User: What is the target, and where does the binder sit on it?

Advisor: It is a DUF669 domain-containing protein from a Blastocatellia bacterium, possibly just one domain of it. The site spans loops, strands and a helix, mixing aromatic and charged side chains.

User: The target sequence is: MPVITTQSDRVLCPAGPHILKLFSVELREMDDYAKTGKTERLIWTFYTKKINPEDSNPWEVSLFTGTSYGPQKAKLTWLLDMLCPGITKKEAEGLDTEDLIGTSYKTQIKHTASQSDASKIYAEPLYLEPLQPSPFGKEARAEAEADEVDPFADP

The starting minibinder, of 88 residues, is: SYPEEMEKSRLFLERLKREGYPEKIIDYLNILIMHLADEGDEELVRKVFSGMSKEDREKIFKALDEAEEKENSEMLRDLRDFLKEIEQ

The two are predicted to dock like this:
Amino acid sequence: MPVITTQSDRVLCPAGPHILKLFSVELREMDDYAKTGKTERLIWTFYTKKINPEDSNPWEVSLFTGTSYGPQKAKLTWLLDMLCPGITKKEAEGLDTEDLIGTSYKTQIKHTASQSDASKIYAEPLYLEPLQPSPFGKEARAEAEADEVDPFADP
Amino acid sequence: SYPEEMEKSRLFLERLKREGYPEKIIDYLNILIMHLADEGDEELVRKVFSGMSKEDREKIFKALDEAEEKENSEMLRDLRDFLKEIEQ
Repeated sequence: MPVITTQSDRVLCPAGPHILKLFSVELREMDDYAKTGKTERLIWTFYTKKINPEDSNPWEVSLFTGTSYGPQKAKLTWLLDMLCPGITKKEAEGLDTEDLIGTSYKTQIKHTASQSDASKIYAEPLYLEPLQPSPFGKEARAEAEADEVDPFADP
Repeated sequence: SYPEEMEKSRLFLERLKREGYPEKIIDYLNILIMHLADEGDEELVRKVFSGMSKEDREKIFKALDEAEEKENSEMLRDLRDFLKEIEQ
């Protein structure tokens, strides 16, 4: 019975409901899909609240996005719209991802084969629902507007 | 949503395989979808598409026109519209 092979079998976050906390966002240069050169991607690293009972560590869930917010079907647009509901393009252009670190989200995890390399399976959140007020977007603007109550207006 | 649209794109590519589209065209479409949808890299999409032969570009448009009715995908529609701007 081999004792040394369990490491690779348990890396992937189990499918199903999870709570994720954003741990880091890293910019990395990678090959483009057409292999014509390099492109920059953001690597979003989340950890689960749930602990893997076999090694006492949370599971890691990573997402790769481009750097462009605005194209309506781009992955970054989808991601930021969930992390910061109602965020505008202007707010996204000024966004420092460090301000999102430590925020938590309710999700449903699915295991998906990579479209460009079917031998690679990854854990993918189907959605991310904030568990706290987002620091950017509609809710943040509403809080800022409430703080700007006109002292001359009737109550 | 992004996951739903990516699933539609997967079904689209599988339908094209069943309909006998050349593997080359299917590969081009996968690359274009990933660059536009996954990365939002319009410049790279333009570069890749503009580098295709006229014949291959026509087959790309034929496939995307069919997707309008069959998959009814916003992501594929956005790709088609963007590629049409490149052809202008």

How are its mutants judged?

Advisor: Each is compared with the incumbent, the best design so far. All structures and binding effects here are computed, and none is measured.

User: Suppose the binder takes Tyr2 to Trp and Lys47 to Glu. Tyr2 rests against target Lys75 and Trp78, while Lys47 grazes target Thr36. What happens to binding?

Advisor: Probably little change, so the incumbent stays. Trp2 keeps both contacts and hydrogen-bonds to the backbone of target Lys73, while Glu47 has no lasting contact. Another aromatic ring seems acceptable at position 2.

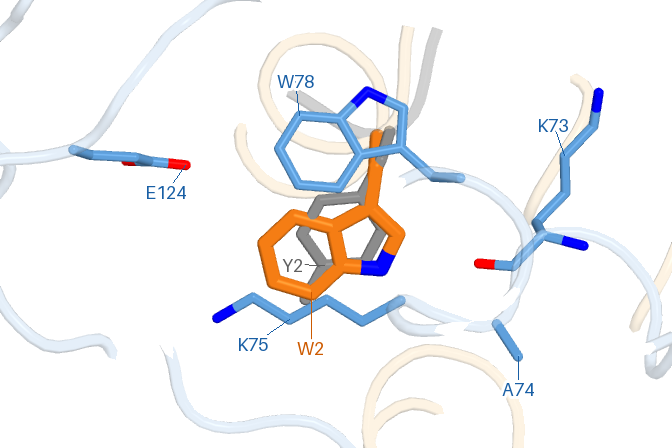
Tyr2 to Trp near target Lys73, Lys75 and Trp78, with the old side chain gray, the new one orange and target residues blue. The close-ups each come from a single predicted structure, whose polar contacts are dashed; the text counts only contacts that most of the models share.

User: Binder His35, in helix 2, lies against target Asp32 and Tyr33 and hydrogen-bonds to the backbone of Tyr33 and Ala34. Is His35 to Glu bad news?

Advisor: No, it is predicted to be good news, and this mutant becomes the incumbent. Glu35 keeps both backbone bonds and the Tyr33 contact. A carboxylate may accept those bonds better, enough to outweigh the like charge of nearby Asp32.

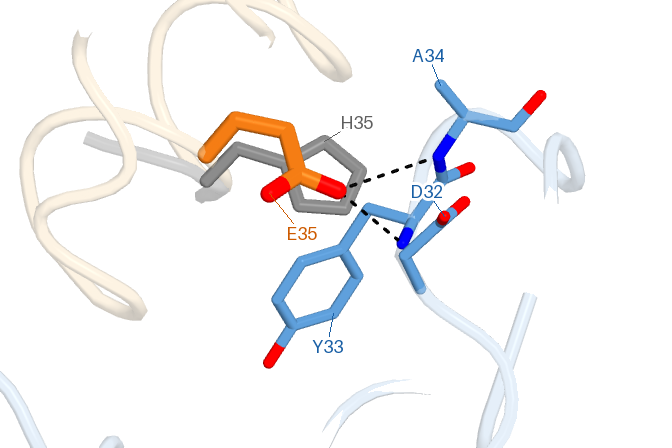
His35 to Glu beside target Asp32, Tyr33 and Ala34.

User: Binder Phe82, in helix 5, only brushes target Gln72. Does the Phe82 to Ile mutant bind more tightly?

Advisor: No, predicted binding is weaker. Ile82 makes no steady contact, and binder Pro3 and Leu36 lose target Leu126 and Gln72, though other contacts form. The ring may help hold the binder's helices in position.

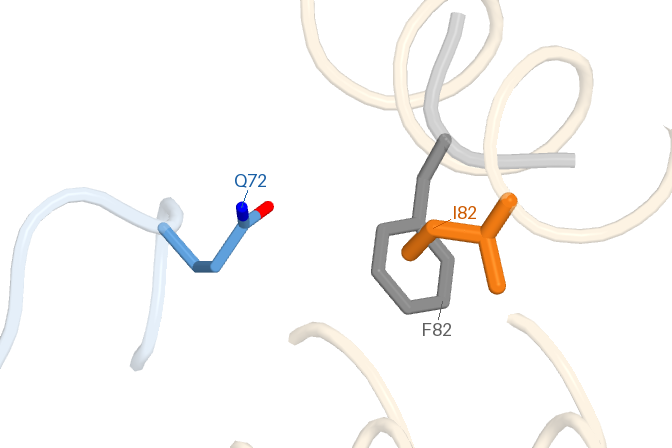
Phe82 to Ile near target Gln72.

User: Binder Met75 has no steady target contact in the incumbent. After Met75 to Asn, is binding more or less avid?

Advisor: Less avid, the predictions suggest. Asn75 just reaches target Lys73, which does not explain the loss. Asparagine's poorer fit to a helix might.

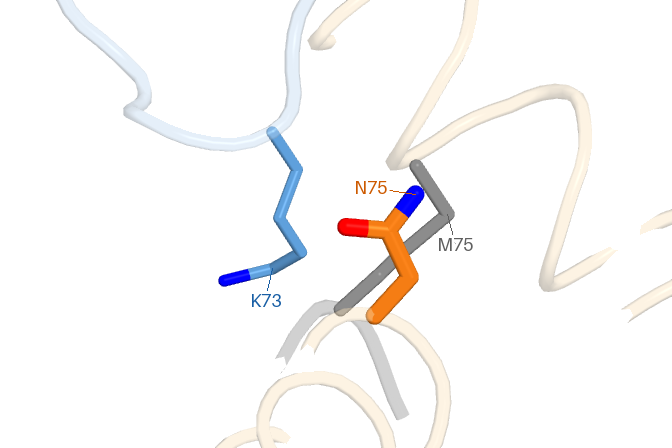
Met75 to Asn near target Lys73.

User: Binder Ala37 shares a backbone hydrogen bond with target Lys75, and binder Glu42 leans on target Pro71. What if we introduce Ala37 to Gly and Glu42 to Asp?

Advisor: Binding would probably weaken sharply, and no reliable bound arrangement emerges. Glycine may loosen helix 2, and aspartate may fall short of Pro71, but their effects cannot be separated.

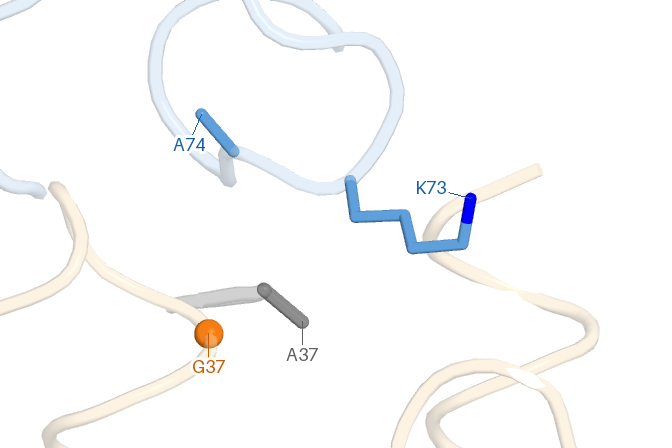
Ala37 to Gly near target Lys73 and Ala74.

User: Binder Pro3 touches target Trp78 and Leu126. Binder Glu39 touches target Tyr33 and forms a salt bridge with Arg41. Are Pro3 to Tyr and Glu39 to Asp bad news together?

Advisor: Yes, predicted binding drops. Tyr3 meets target Lys75, Trp78 and Glu124 but leaves Leu126. Asp39 keeps Tyr33 and the salt bridge but lies less closely against Arg41. Either mutation could be responsible.

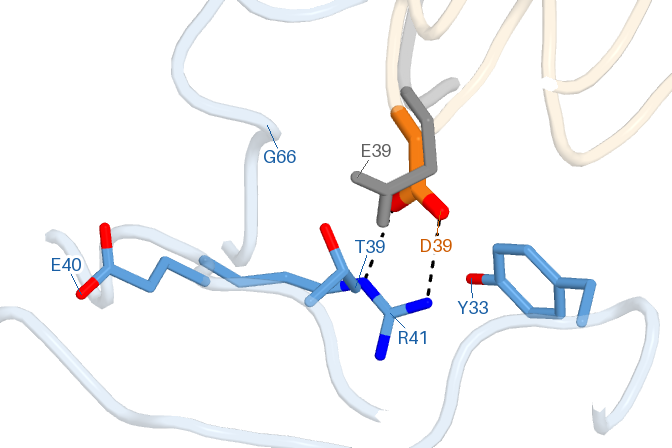
Glu39 to Asp among target Tyr33, Glu40 and Arg41.

User: With Pro3 still on target Trp78 and Leu126, and binder Val48 skimming target Ala34, do Pro3 to Ile and Val48 to Met tighten binding?

Advisor: No, it is computed to be weaker. Ile3 trades Leu126 for target Glu124, and Met48 still only skims Ala34. Both replacements of proline lose Leu126, hinting that its compact ring fits best, though neither is tested alone.

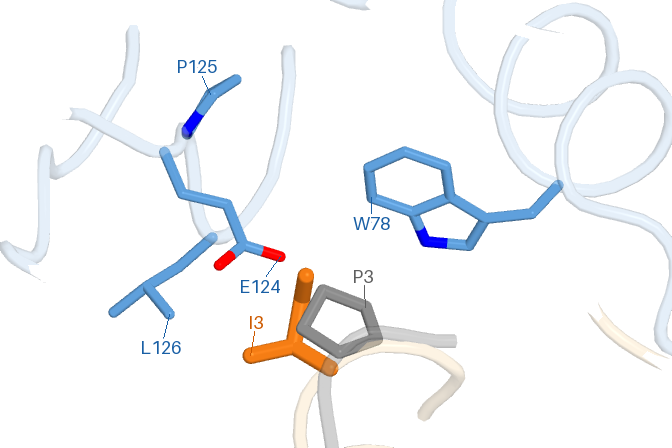
Pro3 to Ile near target Trp78, Glu124 and Leu126.

User: Binder Met34 sits against target Tyr33. Does Met34 to Trp make binding more or less avid?

Advisor: Far less avid in the prediction, with no dependable placement on the target. A rigid double ring probably cannot fit where flexible methionine does.

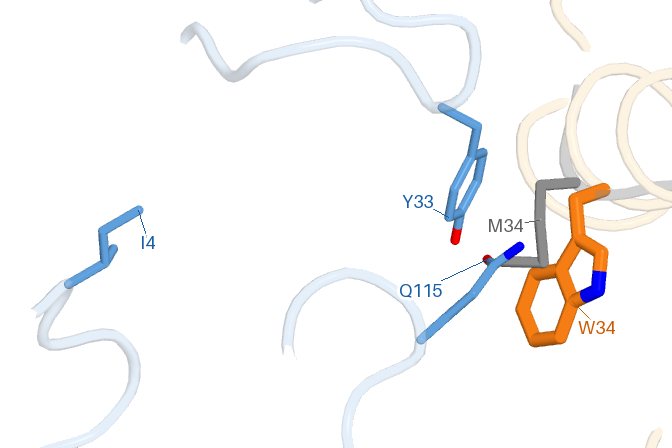
Met34 to Trp near target Tyr33 and Gln115.

User: Suppose binder Glu39, touching target Tyr33 and salt-bridged to Arg41, changes to Gln. What follows?

Advisor: Binding would likely improve greatly, making this the new incumbent. Gln39 gives up the salt bridge and hydrogen-bonds to target Thr39, Arg41 and the backbone of Glu40. Those bonds may help, as may shedding a negative charge near Glu40.

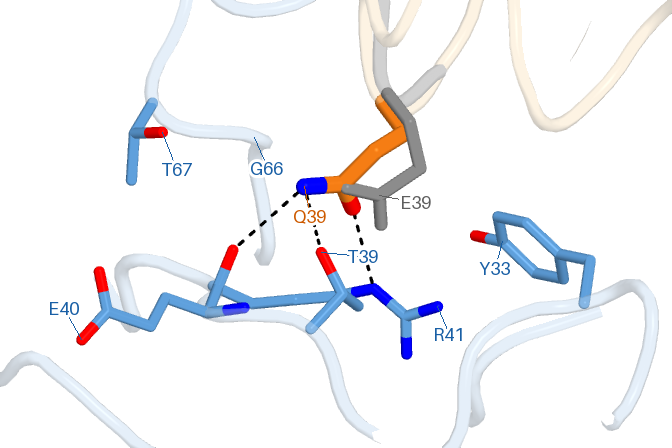
Glu39 to Gln among target Thr39, Glu40 and Arg41.

User: Is Tyr2 to Met bad news, where the binder's ring meets target Lys75 and Trp78?

Advisor: Yes, modelled binding weakens. Met2 keeps both and adds target Ala74, but binder Gln39 loses its bonds to target Glu40 and Arg41. A flat ring probably anchors this end better than a flexible chain.

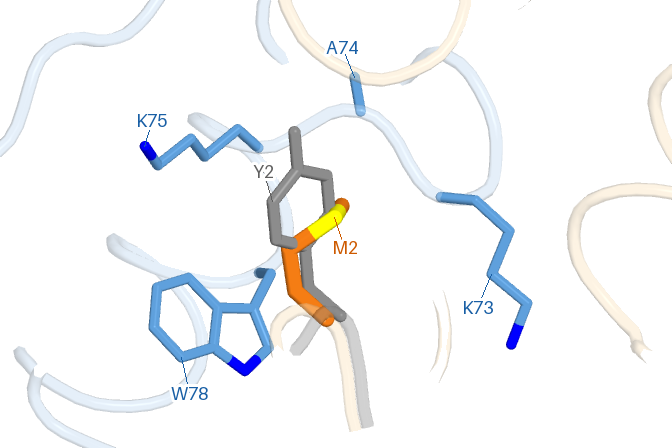
Tyr2 to Met near target Ala74, Lys75 and Trp78.

User: Binder Ile31 contacts target Ala34. Does the Ile31 to Leu mutant bind more tightly?

Advisor: No, it is expected to bind more weakly. Leu31 touches both Tyr33 and Ala34, so lost contacts are not the explanation. Branching next to the backbone, as in isoleucine, may suit this spot.

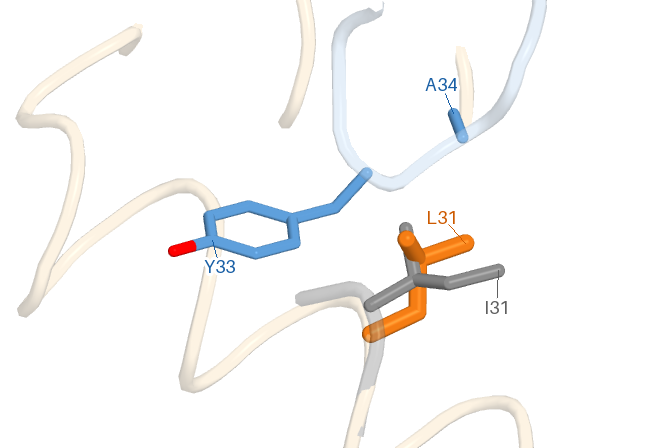
Ile31 to Leu beside target Tyr33 and Ala34.

User: Binder Glu35 bonds to the backbone of target Tyr33 and Ala34, and Glu42 touches target Pro71. After Glu35 to Tyr and Glu42 to Tyr, is binding more or less avid?

Advisor: Much less avid, as predicted. Tyr35 hydrogen-bonds to target Asp32 but loses the Tyr33 backbone bond, while Tyr42 stays on Pro71. Binder Leu44 also leaves Asp32, and Gln39 loses its bond to target Glu40. The added bulk may displace the loop, with either ring to blame.

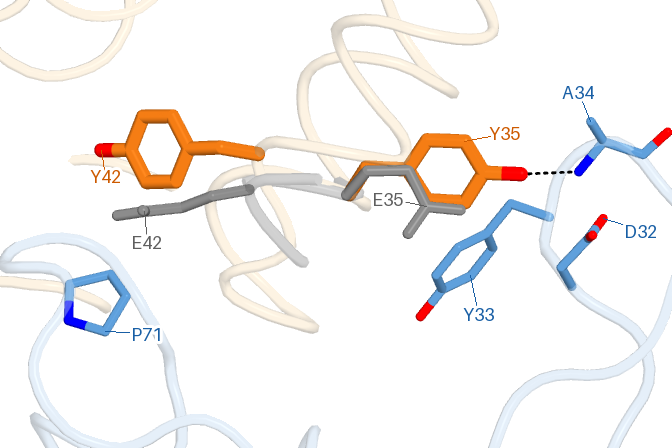
Glu35 to Tyr and Glu42 to Tyr near target Asp32, Tyr33, Ala34 and Pro71.

User: What would Tyr2 to Glu do to the binder, given that ring's contact with target Lys75 and Trp78?

Advisor: Binding would probably fall steeply, and the mutant finds no convincing position. Even with a lysine nearby, a carboxylate seems a poor substitute for a broad surface against Trp78.

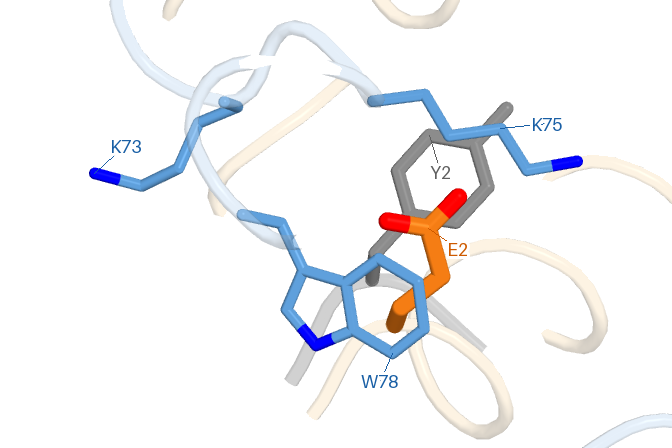
Tyr2 to Glu, laid onto the earlier design's pose, near target Lys73, Lys75 and Trp78.

User: Binder Asp38 hydrogen-bonds to target Tyr33 and pairs with Lys75, while binder Glu74 pairs with target Lys73. Are Asp38 to Gln and Glu74 to Tyr bad news?

Advisor: Yes, predicted binding declines. Both residues still touch their lysines, but the salt bridges vanish, and Gln38 exchanges Tyr33 for a backbone bond with target Gly66. These lysines likely favor acidic partners, though the share of each mutation is unknown.

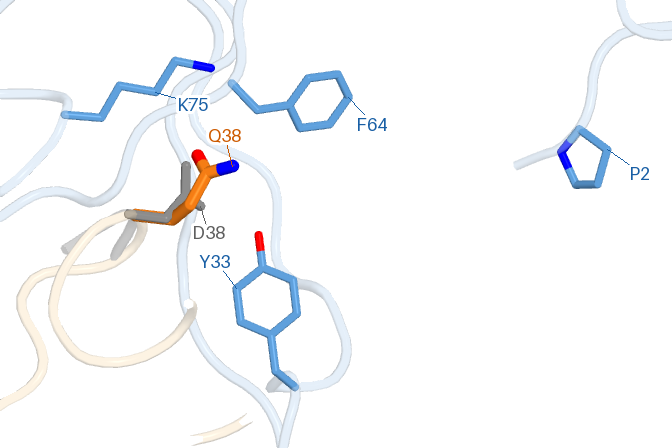
Asp38 to Gln near target Tyr33, Phe64 and Lys75.

User: Binder Gln39 hydrogen-bonds to target Thr39, Glu40 and Arg41. Does Gln39 to Leu bind more tightly?

Advisor: No, computed binding is essentially unchanged, and Gln39 stays. Leu39 lies against target Tyr33 and Arg41 without those bonds. The earlier gain therefore probably owes more to removing the charge than to hydrogen bonding.

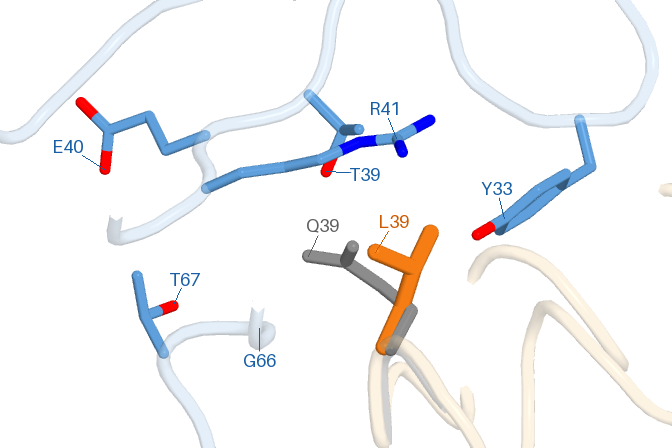
Gln39 to Leu among target Tyr33, Thr39, Glu40 and Arg41.

User: Binder Arg10 grazes target Gln115, and Ala37 has its backbone bond with target Lys75. After Arg10 to Lys and Ala37 to Tyr, is binding more or less avid?

Advisor: More avid, the predictions say, so both mutations carry forward. Lys10 settles against Gln115 and hydrogen-bonds to the backbone of target Ala113. Tyr37 keeps its backbone bond and adds contact with target Lys73, plausibly along the lysine's hydrocarbon stem. Either could supply the gain.

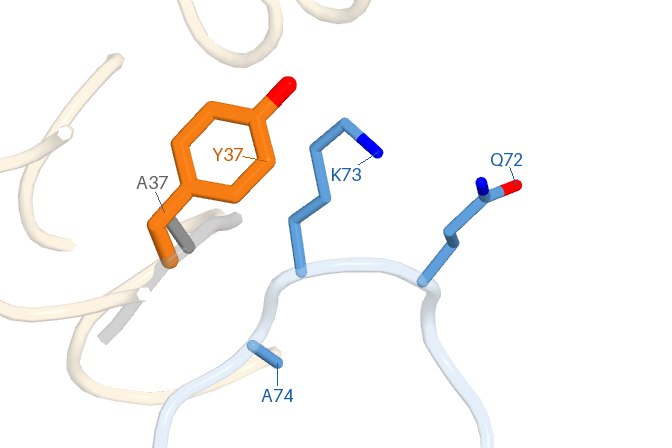
Ala37 to Tyr near target Gln72, Lys73 and Ala74.

User: Suppose binder Lys10, on target Ala113 and Gln115, reverts to Arg. What happens?

Advisor: Probably little change, and Lys10 stays. Arg10 loses the hydrogen bond and only brushes both residues. Since this mutant retains Tyr37, that ring likely accounts for most of the preceding gain.

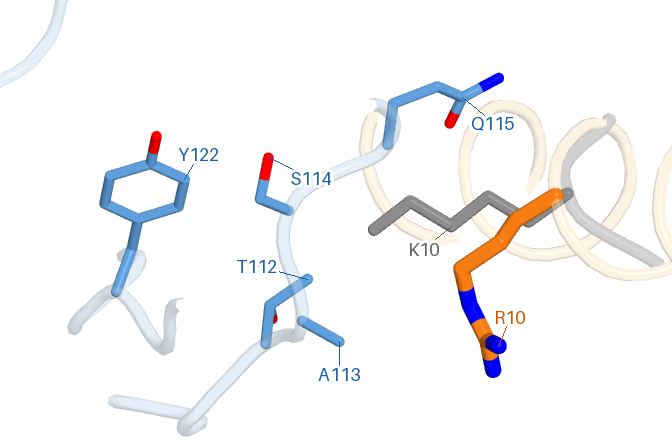
Lys10 to Arg near target Ala113 and Gln115.

User: Binder Ile31 now touches target Tyr33 and Ala34. Is Ile31 to Val bad news?

Advisor: No, it is predicted to be neither good nor bad, so Ile31 remains. Val31 keeps both contacts. Valine branches next to the backbone like isoleucine and unlike leucine, suggesting that shape matters more than size here.

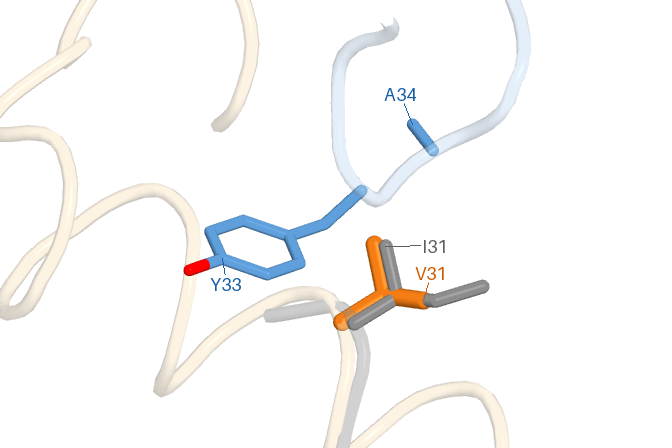
Ile31 to Val beside target Tyr33 and Ala34.

User: Which design is best overall?

Advisor: The one carrying Arg10 to Lys, His35 to Glu, Ala37 to Tyr and Glu39 to Gln. It is predicted to bind far better than the start, with a confidently modelled interface.

Its sequence is: SYPEEMEKSKLFLERLKREGYPEKIIDYLNILIMELYDQGDEELVRKVFSGMSKEDREKIFKALDEAEEKENSEMLRDLRDFLKEIEQ

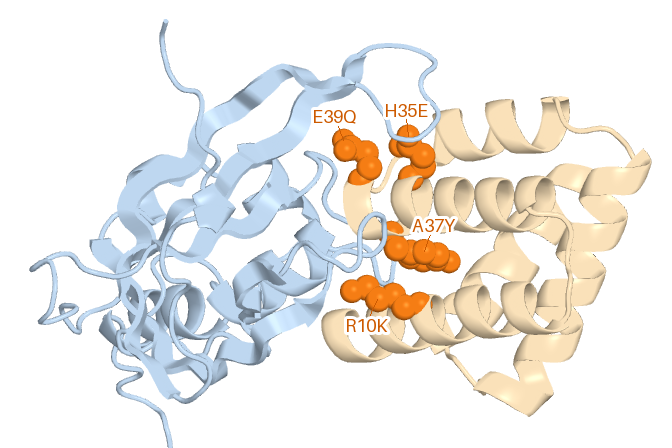
The final complex, with the target pale blue, the binder pale orange and side chains that differ from the start as orange spheres.

User: What does this target want from a binder?

Advisor: The predictions favor an interface centered on binder helix 2. Facing the target loop from Asp32 to Ala34, they prefer Ile or Val at 31, Met over Trp at 34 and Glu at 35. Position 39 does best uncharged, as Gln or Leu, despite target Arg41 nearby. Target Lys73 and Lys75 appear to suit Tyr at 37 and acids at 38 and 74. Against target Trp78, an aromatic ring at 2 is favored, probably with Pro at 3, while position 10 accepts Lys or Arg.

They argue against Met or Glu at 2, Leu at 31, Gly37 combined with Asp42, and tyrosines at both 35 and 42. Binder Met75 and Phe82 also seem worth keeping, although they make little direct contact with the target.